A binder to this site on a bacterial MarR family protein has to cover a patch of leucines and isoleucines while also accommodating the histidines, arginines and acidic side chains around it. Burying the hydrocarbon is favorable, but any polar group buried along with it needs a partner to replace the water it loses.

Target sequence: MSKVTSQAQPASKAGTAGTAEPTNRWTFLTNHAHVLILLHGNPDMVLREVALQVGITERGVQRIVLDLEEGGFIRREKVGRKNHYHVLTEQRLRHPIEAHRSIGDLFKLITG

Starting minibinder, 67 residues: QSKAEMKAELQRDINWLISIRAEAQEDAAFFEGQGRPKDAGNIDMLKRLIKGASTELVKTKARKAAL

Here is the predicted structure of the unmutated complex.
Amino acid sequence: MSKVTSQAQPASKAGTAGTAEPTNRWTFLTNHAHVLILLHGNPDMVLREVALQVGITERGVQRIVLDLEEGGFIRREKVGRKNHYHVLTEQRLRHPIEAHRSIGDLFKLITG
Amino acid sequence: QSKAEMKAELQRDINWLISIRAEAQEDAAFFEGQGRPKDAGNIDMLKRLIKGASTELVKTKARKAAL
């Protein structure tokens, strides 16, 4: 079963020799992780601004937020007219090699 | 916790850091190859991740070697 991310994939097969899997593992590190980092640092950010900073459409950000909620990485709460996002930094990463680490551990490598 | 268990945990961390760094290096090369100004934030984030993972790898390998 092939997995296709929700983001546009301009390059798919560079450097990957003949595997059944696409070469798109970098997709999570670019869009989903970028949205998480932005919302973690700015819990009240409007999704239009998130879209501008990530470089995708607002609809694409809305889809990523749904993916992240379903995955247990964020929870949203309405505060007045805006959403407030709670990033669940203790949530475990889902890939088997990463299962012993949390998204907070990943953020620490970036912000250091 | 035994020394064997501590070494195993550190080895898992080493493996994770190697994987994350390799993935970030591939993504950075991809975005740099696109040459799009809108990707500058993604490229910066990935370069910081590469540096952080490299730094933590050195520390983690040293901790394992000291056991």

The structures and outcomes described here are plausible, but all were computed rather than measured.

The binder used two helices. From the first, Trp16 lay among target residues including Leu93, Leu106 and Leu109, while Asp13 paired with target His100 and Arg101. From the second, Met45 and Leu49 met target Ile110 and its neighbors, and Asn42 hydrogen-bonded to target His34.

Asparagine in place of the binder's Asp27 was predicted to be beneficial. The aspartate had rested against target Trp26; the amide kept that contact and added a hydrogen bond, and was probably easier to shield from water than a carboxylate. Binder Ser19 also gained a hydrogen bond to target Arg25. The change was carried forward.

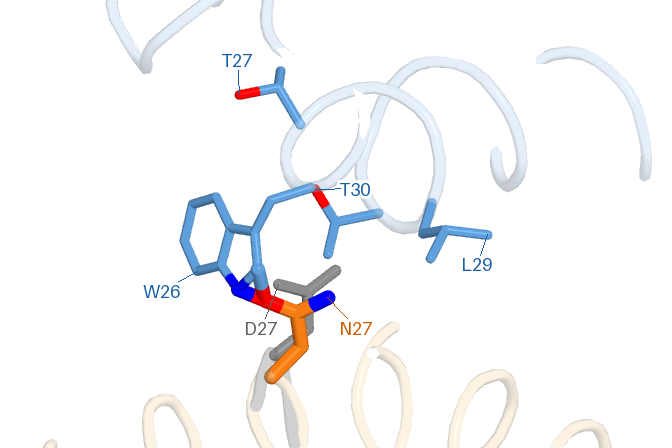
Asparagine (orange) in place of Asp27 (gray), with target Trp26, Leu29 and Thr30 in blue. Each close-up shows one of several predicted models, with close polar atoms joined by dashes; the discussion ignores those that don't recur across predictions.

With alanine in place of Leu46, the binder ranked lower than the best design so far. The leucine had only grazed target Leu29 and Thr30, and alanine reached just Leu29. Hydrogen bonds from binder Trp16 to target Glu98 and from binder Ser19 to target Arg25 disappeared, so this second-helix leucine may have helped position the first helix.

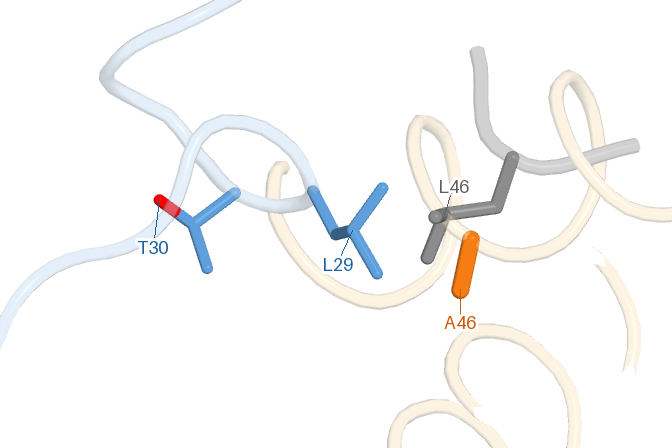
Alanine in place of Leu46, near target Leu29 and Thr30.

Valine in place of the binder's Ile20, isoleucine in place of Asn27 and phenylalanine in place of Lys38 together made predicted binding far weaker. The old residues had touched target Leu29, hydrogen-bonded to Trp26 and brushed Val54 and Gly55, respectively. Isoleucine's side chain cannot make that hydrogen bond, but no reliable complex emerged, and the effects could not be separated.

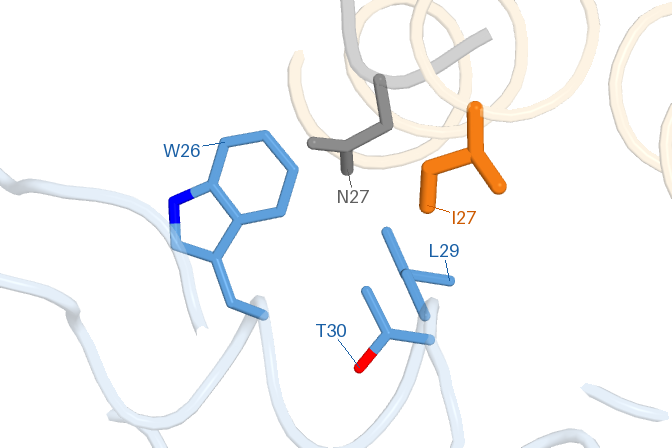
Isoleucine in place of Asn27, near target Trp26, Leu29 and Thr30.

A variant with alanine in place of Leu17, valine in place of Leu49 and serine in place of Glu56 underperformed severely in silico. All three binder residues had met target Leu109, and Leu49 also reached target Leu106 and Ile110. Shortening them together plausibly uncovered this hydrophobic patch, although the variant's placement was too uncertain to tell.

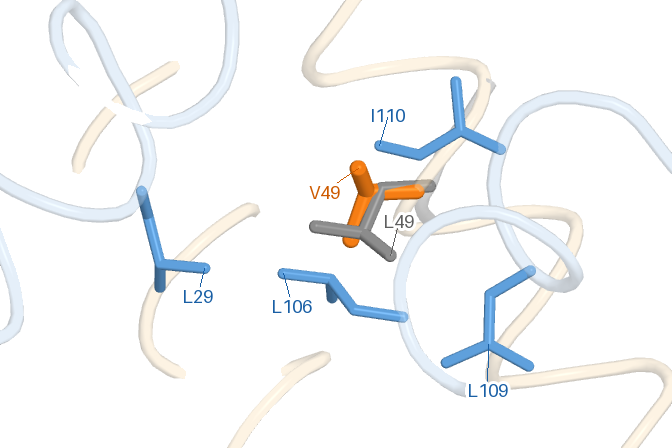
Valine in place of Leu49, laid onto the earlier pose with target Leu29, Leu106, Leu109 and Ile110.

Isoleucine in place of the binder's Leu17, tyrosine in place of Phe31 and tryptophan in place of Leu46 were predicted to impair binding greatly. Leu17 had contacted target Leu109, Phe31 target Trp26 and Thr30, and Leu46 the edge of target Leu29 and Thr30. The added bulk may have crowded that region, but there was no dependable model to inspect.

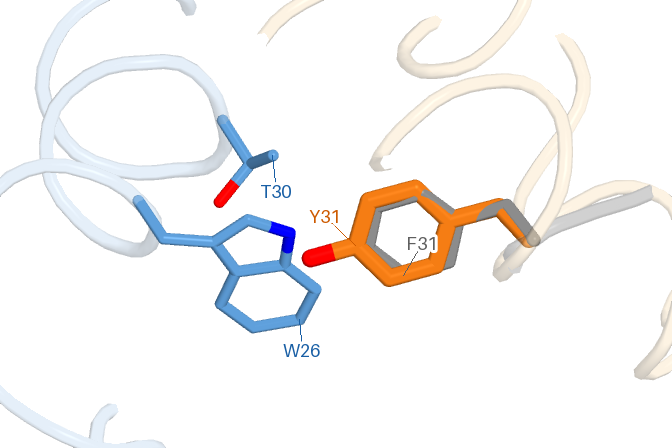
Tyrosine in place of Phe31, superimposed on the earlier pose with target Trp26 and Thr30.

Combining leucine in place of Ser19, glycine in place of Asn27 and methionine in place of Asn42 gave a binder that ranked far lower. These changes removed side chains hydrogen-bonded to target Arg25, Trp26, Asn31 and His34, and glycine also tends to loosen a helix. Either effect could explain why no clear binding mode remained.

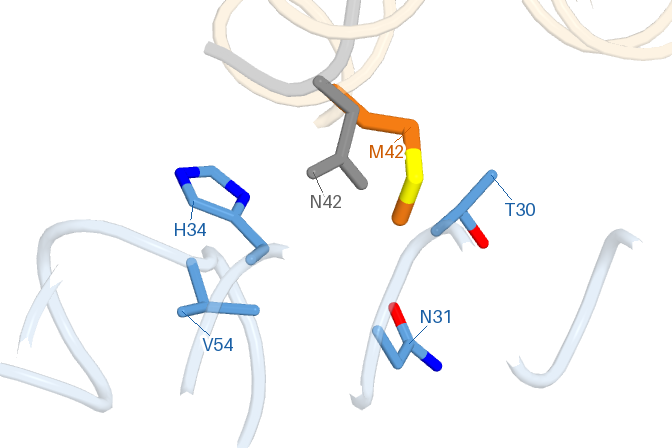
Methionine in place of Asn42, near target Thr30, Asn31, His34 and Val54.

With lysine in place of the binder's Asn15, asparagine in place of Lys38 and lysine in place of Arg48, predicted binding was weaker. Locally little changed: position 15 still skimmed target Ile97, position 38 stayed near Gly55, and position 48 remained against Ile110. Binder Arg12 lost target His100, and binder Ser19 and Glu23 lost target Arg25, though no single change could be blamed.

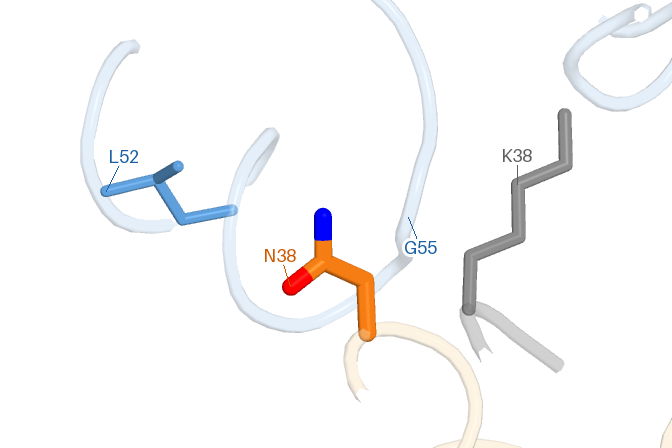
Asparagine in place of Lys38, near target Leu52 and Gly55.

Lysine in place of the binder's Arg12 was predicted to improve binding greatly. Both side chains leaned on His100 in a target loop, while binder Glu23 and Phe30 actually lost their packing against target Leu29 and Trp26. The contacts did not explain the gain. This variant, carrying Lys12 and Asn27, became the best design so far.

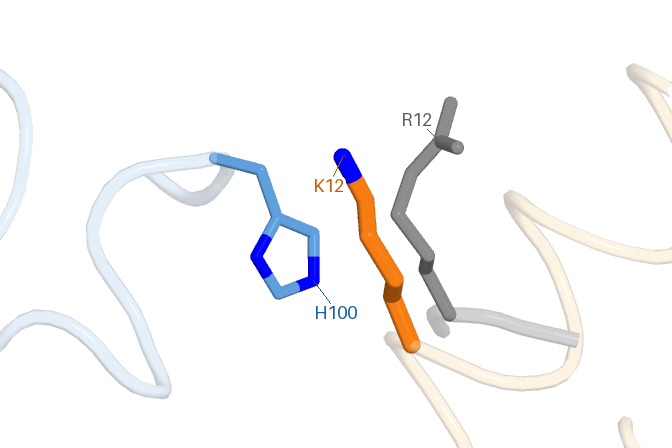
Lysine in place of Arg12, beside target His100.

Leucine in place of the binder's Phe30 was predicted to be roughly neutral. The phenylalanine now lay against target Glu21, whereas leucine met target Trp26. That more hydrophobic pairing brought no evident advantage, and the change was not kept.

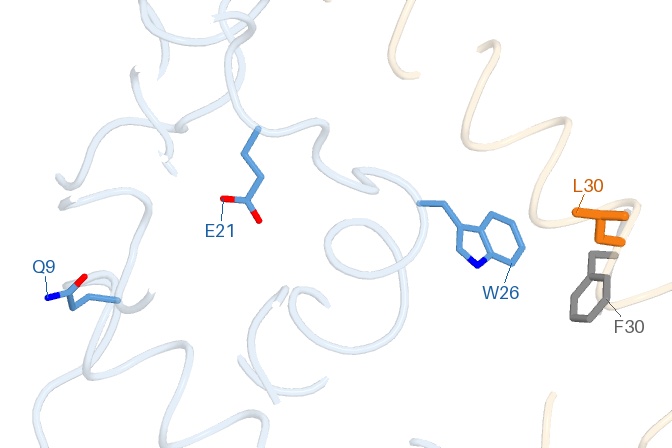
Leucine in place of Phe30, with target Gln9, Glu21 and Trp26.

Proline in place of the binder's Ala24 was predicted to be strongly deleterious. Alanine had made no consistent contact, and proline reached target Leu29, but binder Ser19 lost its hydrogen bond to target Arg25, and binder Phe31 and Met45 came away from target Thr30 and Ile110. Proline lacks a backbone amide hydrogen and probably distorted the first helix.

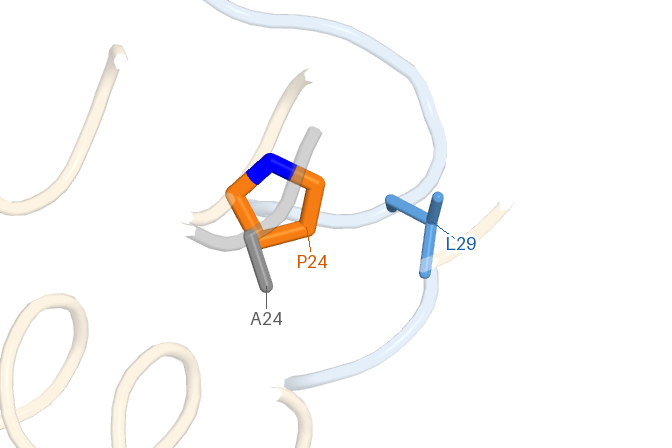
Proline in place of Ala24, beside target Leu29.

A binder with aspartate in place of Lys12, asparagine in place of Asp13 and alanine in place of Asn15 ranked far lower. The original trio had faced the target loop bearing Ile97, His100 and Arg101. Neutralizing Asp13 would forfeit its salt bridge to target Arg101, but with three changes and no trustworthy pose, that was only one candidate cause.

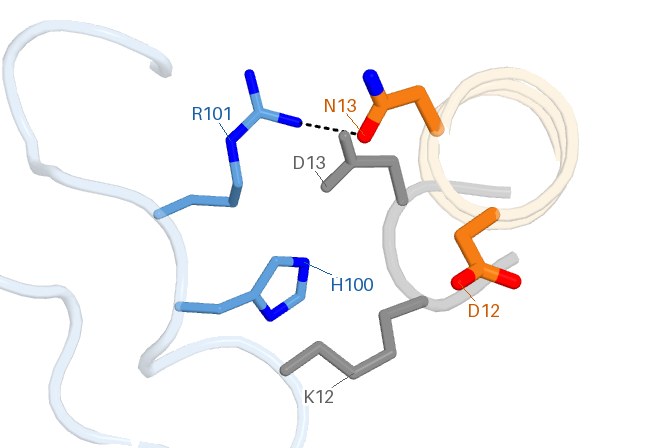
Aspartate in place of Lys12 and asparagine in place of Asp13, near target His100 and Arg101.

Glutamate in place of the binder's Lys38 made predicted binding much weaker. Lysine had rested against target Gly55; glutamate found no stable partner, and binder Met45 lost target Ile37. Lysine's reach or positive charge may have suited the backbone there, consistent with the earlier variants that replaced it.

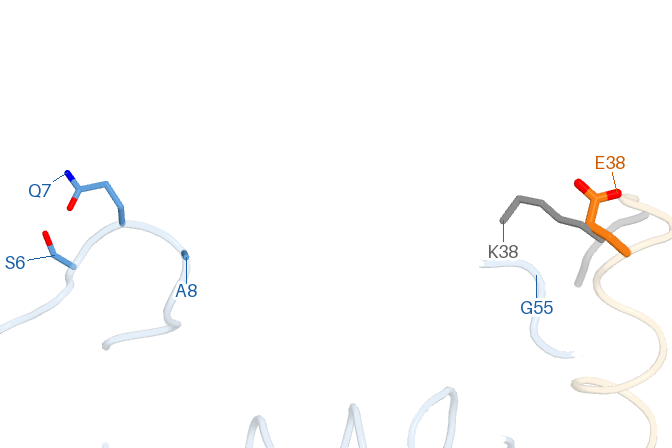
Glutamate in place of Lys38, with target Ser6, Gln7, Ala8 and Gly55.

Threonine in place of the binder's Ile18, with leucine in place of both Phe30 and Phe31, outperformed the best design so far in silico. Position 18 had no persistent target contact before or after. The rings had lain against target Glu21 and Thr30, whereas the leucines only brushed Trp26 and Thr30. Target Leu106 exchanged binder Leu49 for Trp16 as its partner. These contacts offered no clear explanation, and leucine at position 30 had been neutral alone. All three changes were retained.

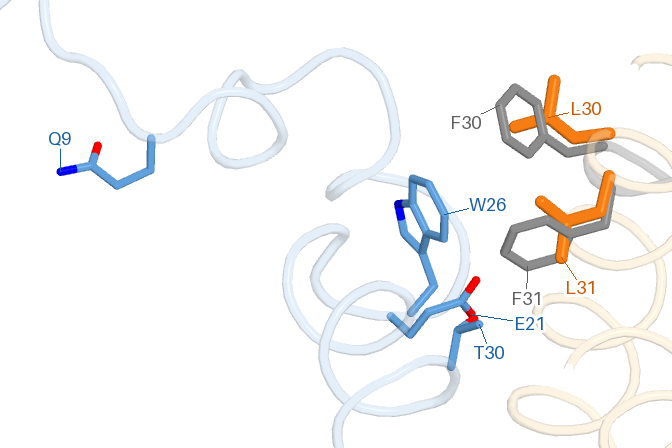
Leucine in place of Phe30 and Phe31, with target Glu21, Trp26 and Thr30.

Valine in place of the binder's Leu17 and Leu30, together with methionine in place of Ala53, was predicted to impair binding severely. Leu30 had only grazed target Trp26, while Leu17 sat against target Leu109 with binder Ala53 close by. The fit around Leu109 may have suffered, although the complex could not be modelled with confidence.

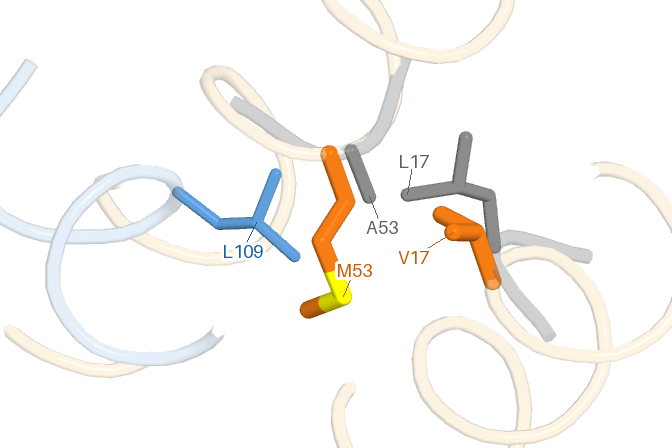
Valine in place of Leu17 and methionine in place of Ala53, laid onto the earlier pose beside target Leu109.

With valine in place of Ala24, the binder ranked far lower. Alanine now lay just within reach of target Leu29, and the variant had no well-defined placement. Branched valine, like proline, is bulkier and less suited to a helix, so crowding or helix destabilization could account for both results.

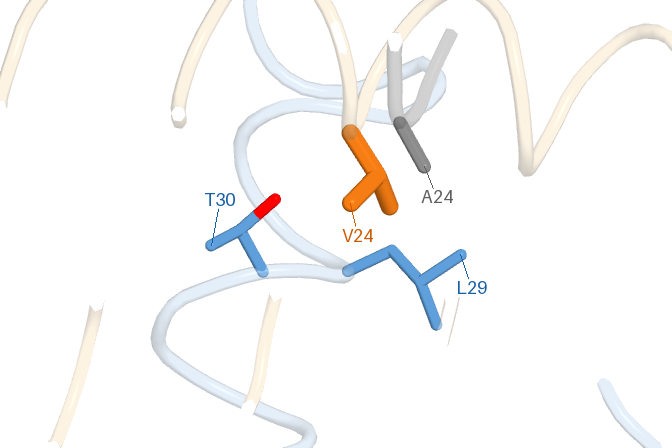
Valine in place of Ala24, near target Leu29 and Thr30.

Isoleucine in place of the binder's Arg48 was predicted to be highly deleterious. Arginine had lain against target Ile110, yet the hydrophobic replacement yielded no convincing complex. A long side chain with its charge in water may have fitted better; lysine had preserved this contact, albeit in a variant that ranked lower.

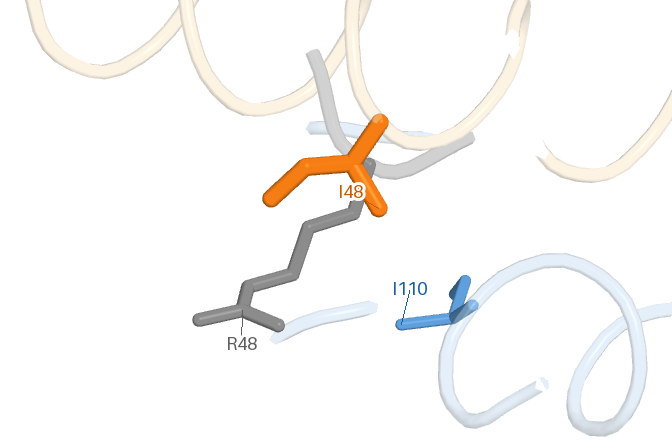
Isoleucine in place of Arg48, beside target Ile110.

The best design overall carried Lys12, Thr18, Asn27, Leu30 and Leu31. It ranked far higher than the start, and its interface was predicted with confidence.

Final sequence: QSKAEMKAELQKDINWLTSIRAEAQENAALLEGQGRPKDAGNIDMLKRLIKGASTELVKTKARKAAL

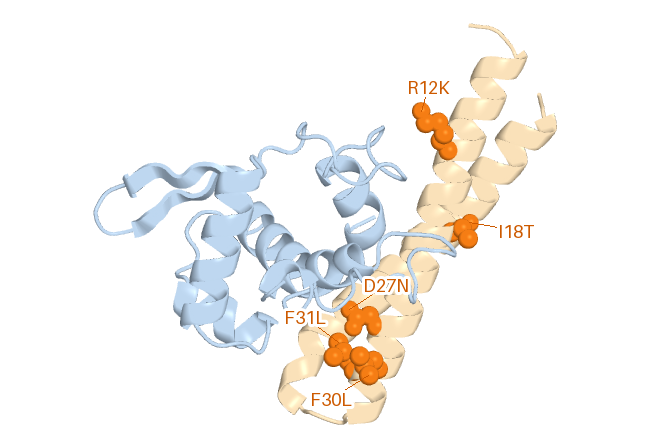
The final complex, with the target pale blue, the binder pale orange and side chains differing from the start as orange spheres.

For this target, the predictions favor a hydrophobic center: binder Trp16, Leu17 and Leu49 around target Leu109, and binder Met45 against target Ile37 and Ile110. Around it they favor matched polar groups, with binder Asp13 facing target His100 and Arg101, binder Ser19 and Glu23 facing target Arg25, and binder Asn42 facing target Asn31 and His34. Those assignments rest on modelled contacts and, for some, on combined changes. Single changes support lysine at binder positions 12 and 38, a neutral amide at 27 beside target Trp26 and Thr30, leucine at 46 and arginine at 48. Aromatic rings at 30 and 31 appear dispensable. The predictions argue against proline or valine in place of Ala24, a negative charge at 38, and trimming several hydrophobic contacts or hydrogen-bonding side chains at once.